# Mutating a minibinder against a Mucoraceae CTLH domain-containing protein

A lone arginine stands beside a pair of isoleucines on one helix of this site, a positive charge at the edge of a greasy patch. The target is a CTLH domain-containing protein from Mucoraceae fungi, and the sequence used here may be just one domain of it.

Target sequence: MQSESQWALLDARKSLINAIEQGDIVLAFDLIKKHFPILAAQDLIPNGIPPPNNRLEVAELQDVLFQLKCQRFVEIIRTSSSTIEAIRYAQTHLKPINSRSKEQVKEVTALIAYADPRQSQSSHLLGQDRREQLAERVDRVLLGMSMLK

Starting binder, 69 residues: SKNYTPEETFIIMSLLIDEIAQLLAAIFPELKKEAKKLRKKLKKMLNDGKITLDEVRKELRKVFDAYDN

Backbone model:
């Protein structure tokens, strides 16, 4: 059996969770693309494709990926000296696909309207607990996907 | 932090104004008219030599506030 393969996936899962908790969302997406292609493929699938089973909905997987994109925007705001960089990222990657994603995008883009994003009504997005909640959500999604076998 | 000449500052601010308006129109199509008004107002302020990043942010907040209503 593939005990080394199971170890490699566990190690990749740990690395992904750590990357999210450290705010390294670029690394997180790289790890998803490399080690979790079923999840990565959901970013490419149009809305309305029926879920393959009754444990996890395609809509939830797409929402998790979109939440990761929103977190990348927050991390750009946190670290970049260039407001233009954050805006261009949002134009490319944060196109809403439904009412939920629209509210997510509105929430994170409000951060650009303040010199100190901590003064915005979206300041809770800057907290370490937000990174950790997202990491936990991704971890739950990965667990659900492994149980589909 | 980086020091910019007045000409570089004008170009950077002009680009920022355009990018903000494009962001609003692309992400929130119902704000397309407001994005055009914002761009026009901010460009006028830039040409008058009275724009700062804080003024751009202030005007952007007004657009977001109107969107919530």
């Amino acid at each position: 059996m593939q005990s080394e393969s199971q170890w490699a996936l566990l190690d990749a899962r740990k690395s992904l969770i750590n990357a999210i908790e450290q705010g390294d969302i670029v690394l997180a997406f790289d790890l998803i693309k490399k080690h979790f292609p079923i999840l990565a493929a959901q970013d490419l699938i149009p809305n309305g494709i029926p879920p393959p089973n009754n444990r996890l909905e395609v809509a939830e997987l797409q929402d998790v990926l979109f939440q990761l994109k929103c977190q990348r925007f927050v991390e750009i705001i946190r670290t970049s000296s260039s407001t233009i960089e954050a805006i261009r990222y949002a134009q490319t990657h944060l196109k809403p696909i439904n009412s939920r994603s629209k509210e997510q995008v509105k929430e994170v883009t409000a951060l650009i309207a303040y010199a100190d994003p901590r003064q915005s009504q979206s300041s809770h997005l800057l907290g370490q607990d937000r990174r950790e909640q997202l990491a936990e959500r991704v971890d739950r999604v990965l667990l659900g996907m492994s149980m589909l076998k | 932090s980086k020091n910019y000449t007045p000409e570089e500052t004008f170009i950077i601010m002009s680009l920022l104004i355009d990018e903000i308006a494009q962001l609003l129109a692309a992400i929130f199509p119902e704000l397309k008219k407001e994005a055009k008004k914002l761009r026009k107002k901010l460009k006028k302020m830039l040409n008058d030599g009275k724009i700062t990043l804080d003024e751009v942010r202030k005007e952007l907040r007004k657009v977001f506030d109107a969107y919530d209503n």

Every structure and binding outcome below is computed, and nothing has been measured in the lab.

The binder's first helix lies along the target helix bearing Ile84, Ile87, Arg88 and Gln91. Its third helix meets the target's stretch from Lys106 to Ala115. Each mutant is made from the working design, meaning the best so far, and is compared with it.

1. Leu15Met leaves predicted binding about unchanged. In the binder's first helix, methionine rests against the target's Ile84 just as leucine does. The two side chains are hydrophobic and similar in size, so they seem to do the same job. Leu15 stays.

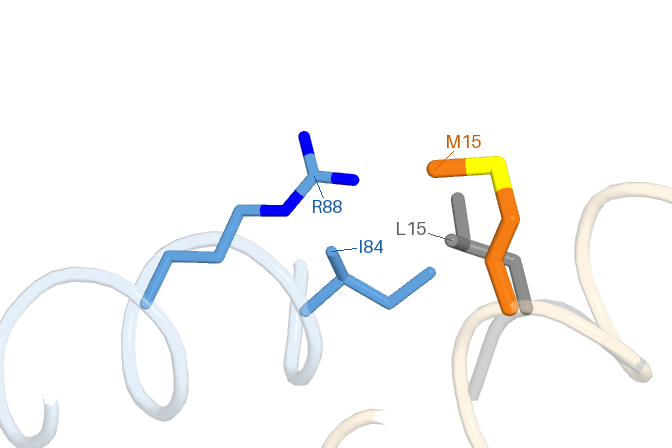
Leu15Met near the target's Ile84 and Arg88, with the old side chain in gray, the new one in orange and target residues in blue. Only one of the repeated predictions is pictured each time, with dashes for its possible hydrogen bonds; the text goes by what most predictions agree on, which may be fewer bonds.

2. Gln22Lys is predicted to bind more tightly. This first-helix position only grazes the target's Gln91, whether it holds glutamine or lysine. The mutation adds a positive charge but no clear new interaction, so the contacts do not explain the gain. Lys22 enters the working design.

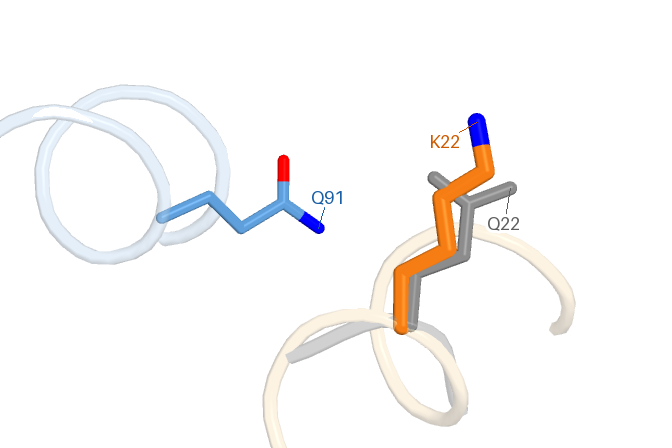
Gln22Lys beside the target's Gln91.

3. Tyr67His is predicted to bind more weakly. Both rings, near the end of the binder's third helix, lean on the target's Lys106. Histidine is smaller and more polar, and may cover the hydrocarbon stem of that lysine less well. Tyr67 is retained.

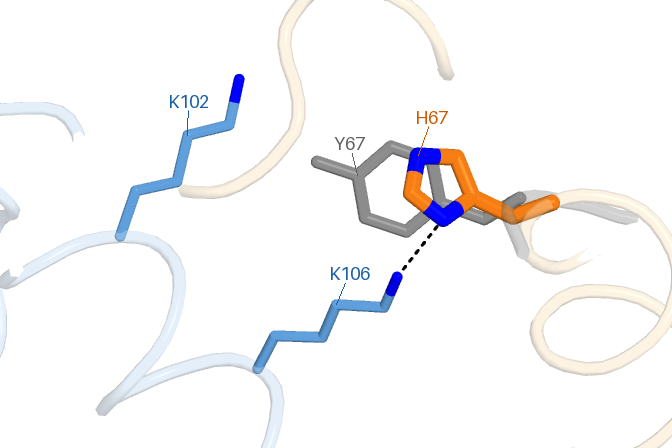
Tyr67His with the target's Lys102 and Lys106.

4. With Arg57Tyr, predicted binding is essentially unchanged. Tyrosine takes over arginine's place in the third helix, against the target's Ala113, Tyr114 and Ala115, and the binder's Phe64 gains contact with target Ile112. This spot apparently needs a sizeable side chain more than a charge. The working design keeps Arg57.

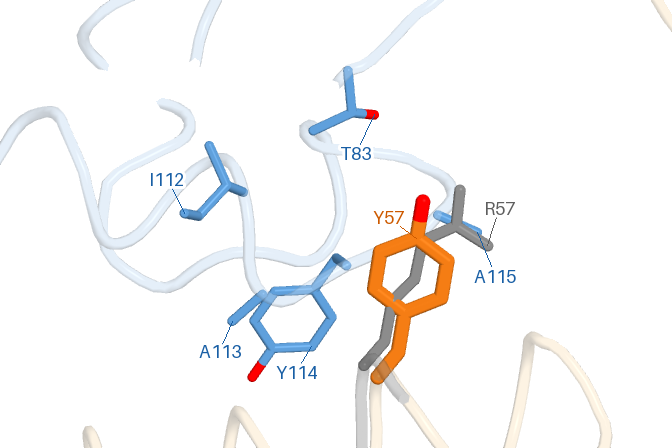
Arg57Tyr among the target's Thr83, Ile112, Ala113, Tyr114 and Ala115.

5. Phe64Lys is far inferior by the score. The original ring extends from the third helix over the target's Thr109, Ala110 and Ala113, while the lysine mutant cannot be placed on the target with confidence. Those small, uncharged residues probably suit a broad ring and offer nothing to compensate a buried charge. The mutant is dropped.

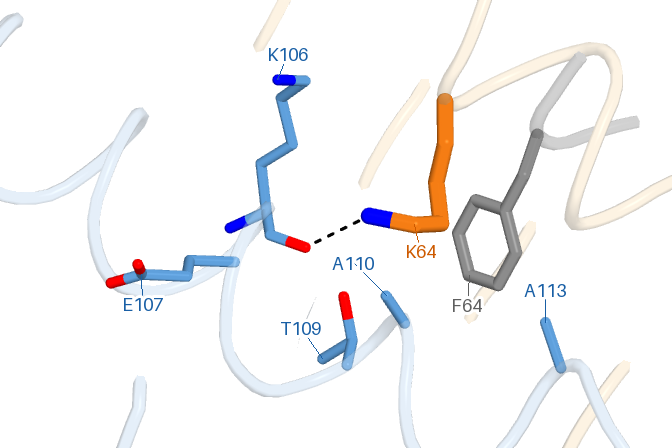
Phe64Lys with the target's Lys106, Glu107, Thr109, Ala110 and Ala113.

6. Ile27Met/Phe28Glu sharply reduces predicted binding. In the working design, Ile27 at the end of the first helix meets the target's Ala90, Pro96 and Val105, and Phe28 in the following loop covers Val105 and Lys106. The double mutant yields no reliable model of the complex. Disrupting this hydrophobic cluster is a plausible cause, but neither mutation can be singled out, and neither is kept.

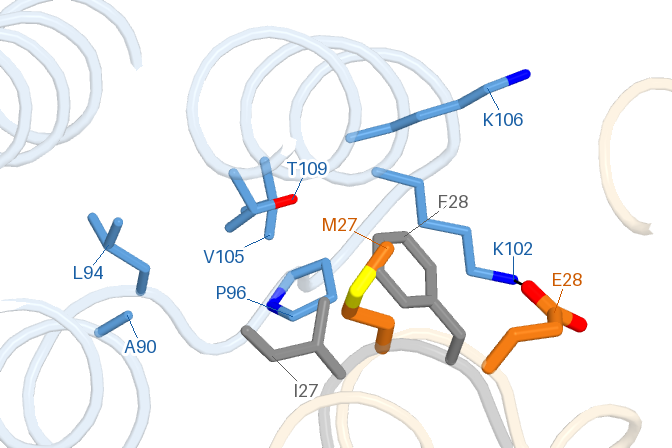
Ile27Met/Phe28Glu with the target's Ala90, Leu94, Pro96, Lys102, Val105, Lys106 and Thr109.

7. Ala26Ile is predicted to bind much more tightly. Alanine at this first-helix position has no lasting contact with the target, whereas isoleucine reaches Gln91. Next door, the binder's Ile27 trades target Ala90 for Thr109. The gain could come from the added surface or from the way the end of the helix settles in this design. Ile26 is carried forward.

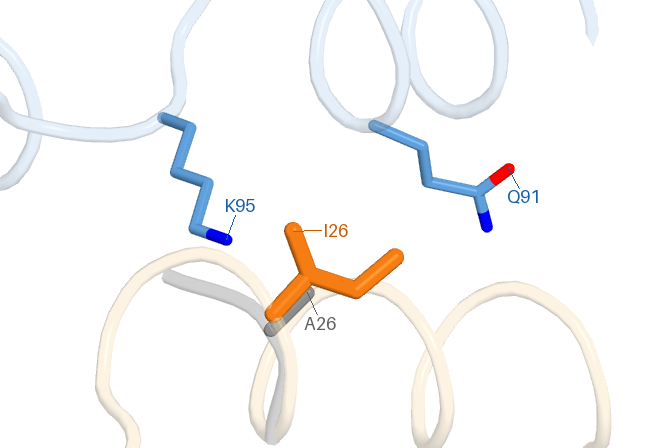
Ala26Ile near the target's Gln91 and Lys95.

8. Leu15Glu makes little difference to predicted binding. The first helix gives up leucine's contact with the target's Ile84, and the glutamate forms a salt bridge with Arg88 instead. A hydrophobic contact and an exposed ion pair may be worth about the same here. The working design keeps Leu15.

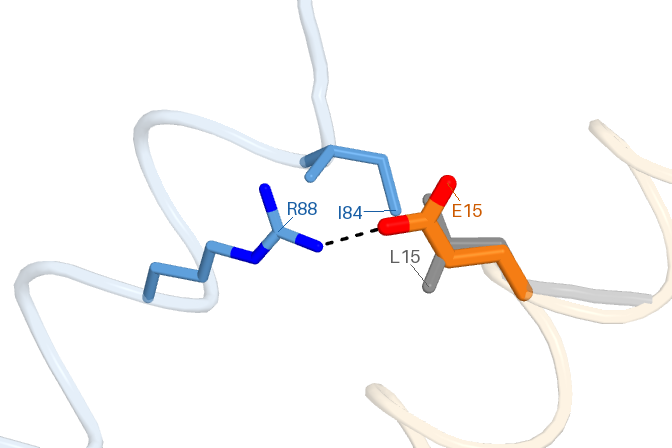
Leu15Glu with the target's Ile84 and Arg88.

9. For Leu60Trp, predicted binding is greatly reduced. Leucine in the third helix fits against the target's Ile112 and Ala113. Tryptophan holds on to Ile112 alone, and the binder's Phe64 also loses Ala113. The bulky indole probably props the helix away from a surface that needs a close fit, and Leu60 remains.

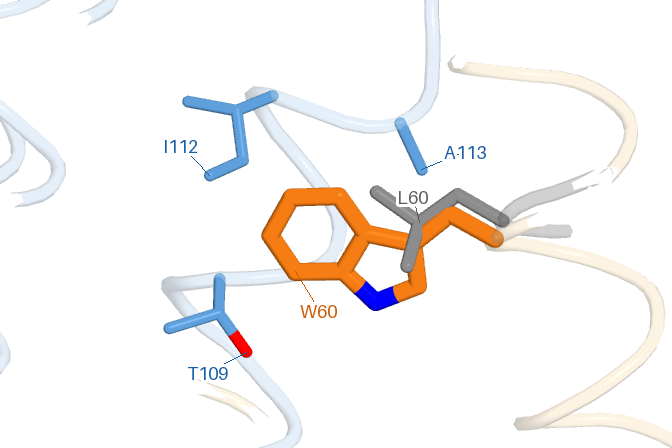
Leu60Trp against the target's Thr109, Ile112 and Ala113.

10. Glu19Leu is predicted to bind far more weakly. From the first helix, glutamate makes a salt bridge with the target's Arg88 and hydrogen bonds to Gln91 through both side chain and backbone. Leucine keeps the backbone bond and picks up Ile84, while the binder's Ile27 loses target Thr109. The new hydrophobic contact seems a poor replacement for the carboxylate's interactions. Glu19 stays.

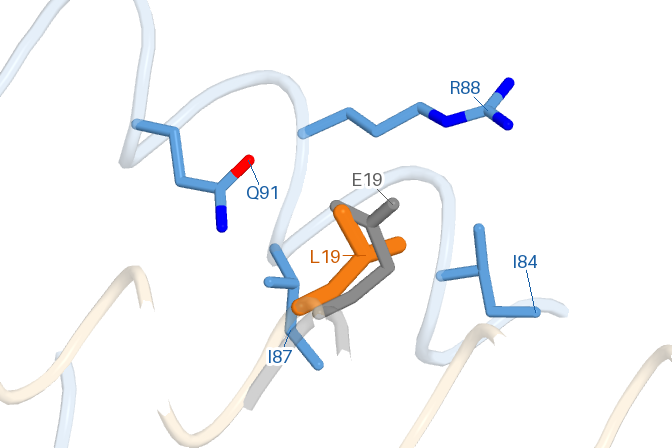
Glu19Leu with the target's Ile84, Ile87, Arg88 and Gln91.

11. Leu23Met/Phe64Tyr improves predicted binding. In the first helix, methionine keeps leucine's contacts with the target's Ile87, Ala90 and Gln91 and stretches to Ile112. In the third, tyrosine still covers Thr109 and Ala110, exchanges Ala113 for Lys106, and hydrogen bonds to Thr109. The binder's Glu19 also nestles against target Arg88. Longer reach and the added hydroxyl could each help, but their shares cannot be separated. Both mutations join the working design.

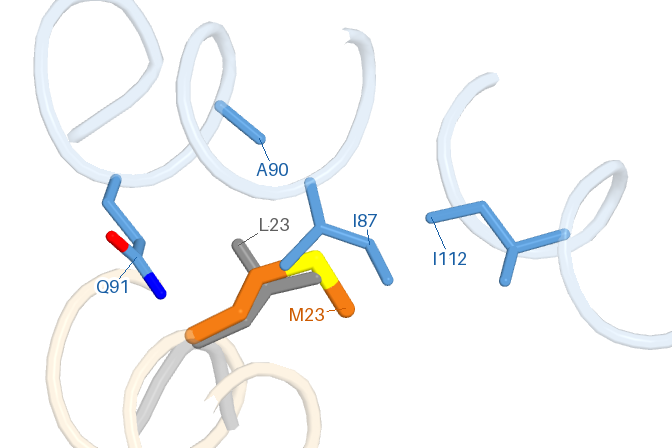
Leu23Met with the target's Ile87, Ala90, Gln91 and Ile112.

12. Ile26Ala leaves predicted binding roughly unchanged. Alanine only brushes the target's Gln91 and Lys95, where isoleucine sits firmly on Gln91, and the binder's Ile27 gains target Leu94. This reverses the mutation that brought a large gain in mutant 7, so the value of isoleucine seems to depend on context, perhaps mattering less with Met23 and Tyr64 present. The working design still keeps Ile26.

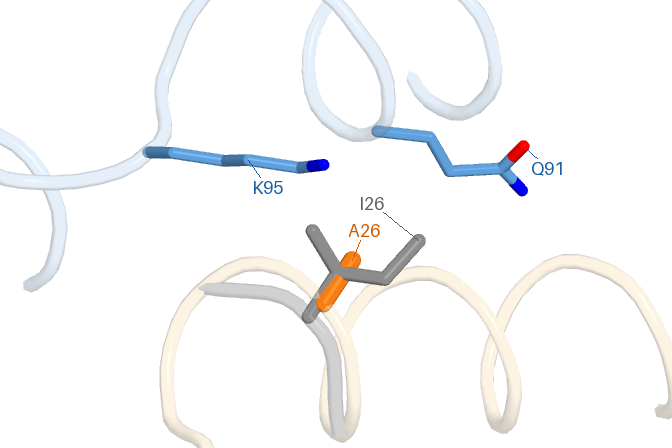
Ile26Ala near the target's Gln91 and Lys95.

13. Asp68Ser is about level by the score. Aspartate, at the tip of the third helix, forms a salt bridge with the target's Lys106, and serine makes no consistent contact. An ion pair so near the end of the chain is probably well solvated and contributes little. Asp68 is left in place.

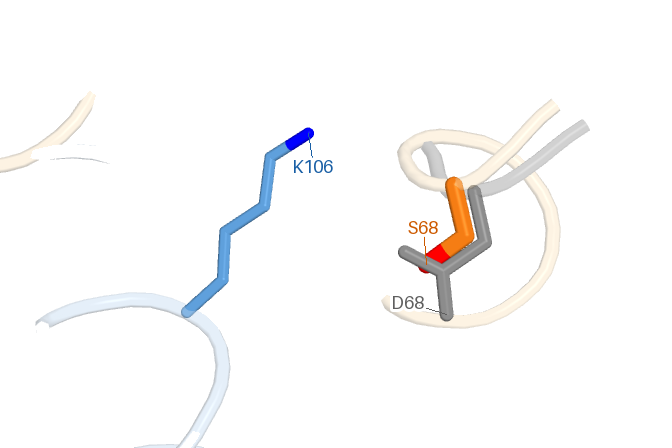
Asp68Ser beside the target's Lys106.

14. Met23Arg cuts predicted binding severely. Methionine lies among the target's Ile87, Ala90, Gln91 and Ile112, but arginine turns to Val105 and hydrogen bonds to the backbone of Leu94. The whole binder shifts. Its Ile11 and Ile12 land on target Ile84 and its Leu15 on Ile87, while Glu19 loses Arg88 and the backbone bond to Gln91. The largely nonpolar pocket apparently cannot house a charge, so Met23 stays.

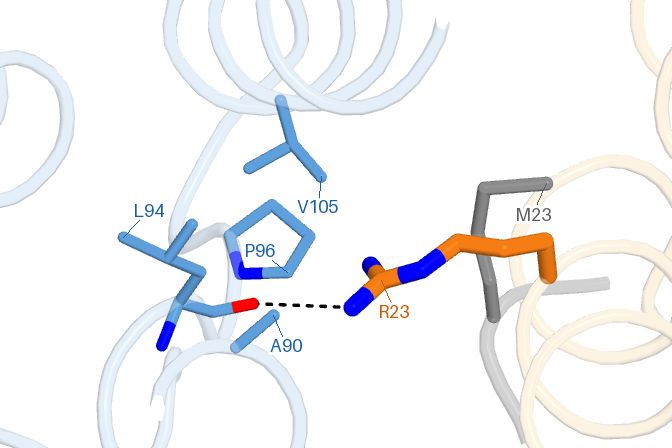
Met23Arg with the target's Ala90, Leu94, Pro96 and Val105, the old binder laid onto the new pose.

15. Ile27Phe is predicted to bind much more weakly. Isoleucine sits compactly on the target's Val105 and Thr109. Phenylalanine leaves Thr109 and spreads across Ala90, Gln91, Leu94, Lys95, Pro96 and Val105. Farther along the helix, Leu16 gains target Thr83 and Met23 gains Thr109, but Glu19 loses its salt bridge to Arg88 and Lys22 loses Gln91. The ring probably levers the helix out of position, at a cost its broader contact cannot repay. Ile27 is retained.

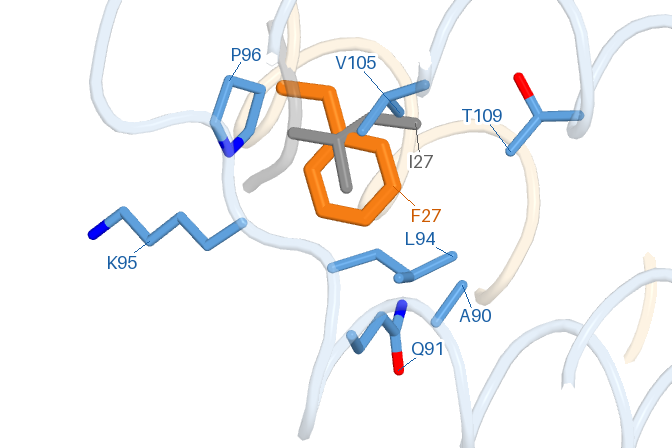
Ile27Phe among the target's Ala90, Gln91, Leu94, Lys95, Pro96, Val105 and Thr109.

16. With Leu16Ile, predicted binding is about the same. Leucine in the first helix skims the target's Thr83, Ile84 and Ile87, while isoleucine settles on Ile84. The binder's Glu19 lies less snugly against target Arg88 but keeps the salt bridge. Either hydrophobic shape appears acceptable, and Leu16 remains.

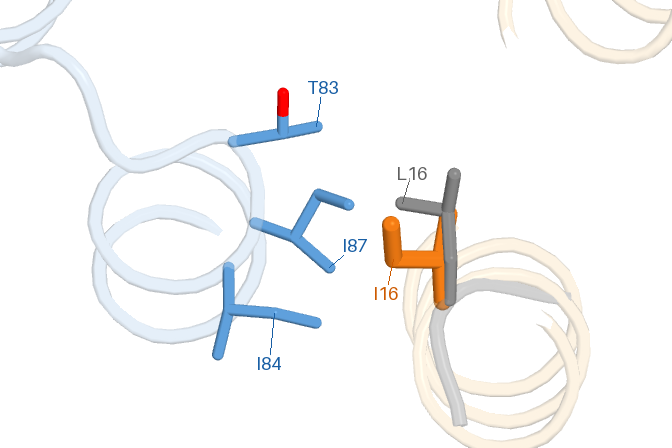
Leu16Ile with the target's Thr83, Ile84 and Ile87.

17. Phe28Tyr is inferior by the score. From the binder's loop, phenylalanine touches the target's Lys102, Val105 and Lys106. Tyrosine hydrogen bonds to the backbone of Lys106 and stays against that residue, but loses the other two. The binder's Ile27 also moves from target Thr109 to Ala90 and Pro96. Satisfying the hydroxyl may pull the ring from a better seat, and Phe28 is kept.

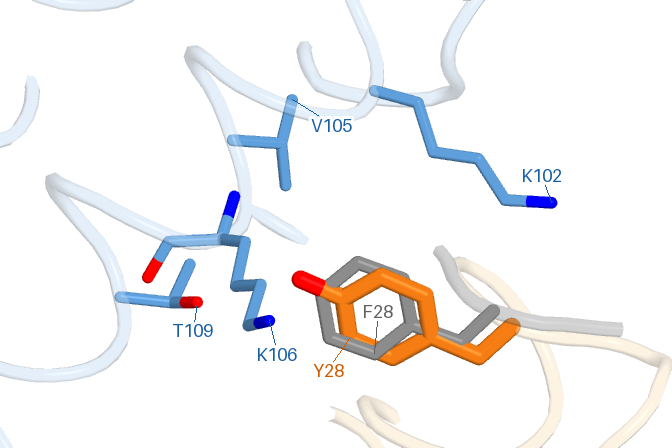
Phe28Tyr with the target's Lys102, Val105, Lys106 and Thr109.

18. Leu15Glu, now in the design carrying Met23 and Tyr64, again leaves predicted binding unchanged. This time glutamate keeps leucine's contact with the target's Ile84 while forming a salt bridge to Arg88, although the binder's Glu19 loses some close contact with that arginine. A second acid may add little when Arg88 already has a partner. Leu15 stays.

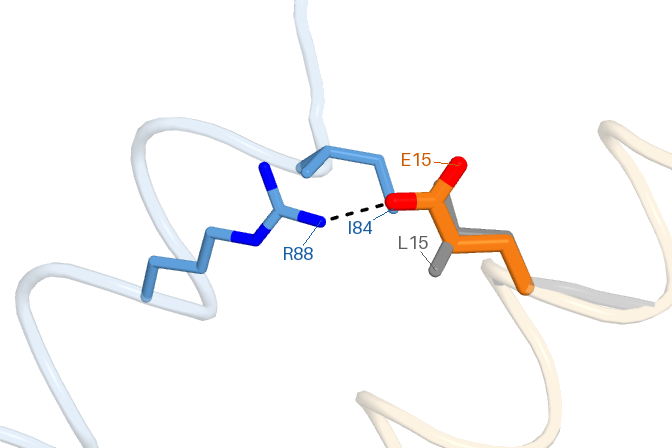
Leu15Glu in the later working design, with the target's Ile84 and Arg88.

The best design overall is mutant 11, which carries Gln22Lys/Leu23Met/Ala26Ile/Phe64Tyr. It is predicted to bind far more tightly than the starting binder, and its interface is modelled with confidence.

Final sequence: SKNYTPEETFIIMSLLIDEIAKMLAIIFPELKKEAKKLRKKLKKMLNDGKITLDEVRKELRKVYDAYDN

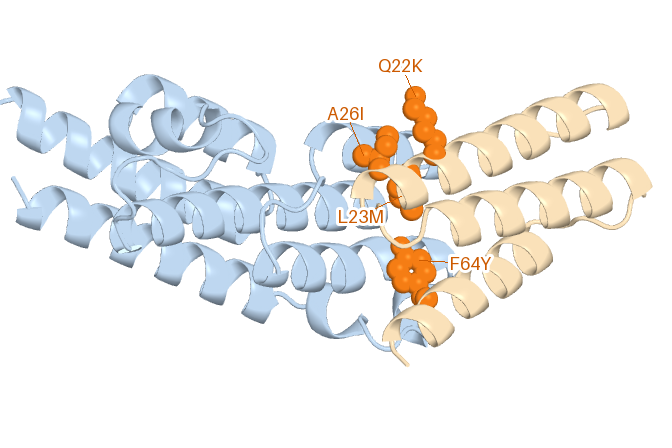
The final complex, with the target in pale blue, the binder in pale orange and the side chains that differ from the start as orange spheres.

For this target, the predictions favor a closely fitted hydrophobic core with an acidic anchor beside it. On the binder's first helix, that means glutamate at 19 for the target's Arg88 and Gln91, a nonpolar chain such as methionine at 23 for the pocket around Ile87, and a compact isoleucine at 27 for Val105. Phenylalanine is preferred in the loop at 28. On the third helix, they favor leucine at 60 against the target's Ile112 and Ala113, an aromatic ring at 64 over Thr109 and Ala110, and tyrosine at 67 along Lys106.

Lysine at binder position 22 helps for unclear reasons, and isoleucine at 26 helps in one context but is dispensable in another. Positions 15, 16, 57 and 68 tolerate the substitutions tried. The predictions argue against positive charge at 23 or 64, oversized rings at 27 or 60, and removing the acid at 19, and they give no reward for a new contact that comes at the expense of the core's fit.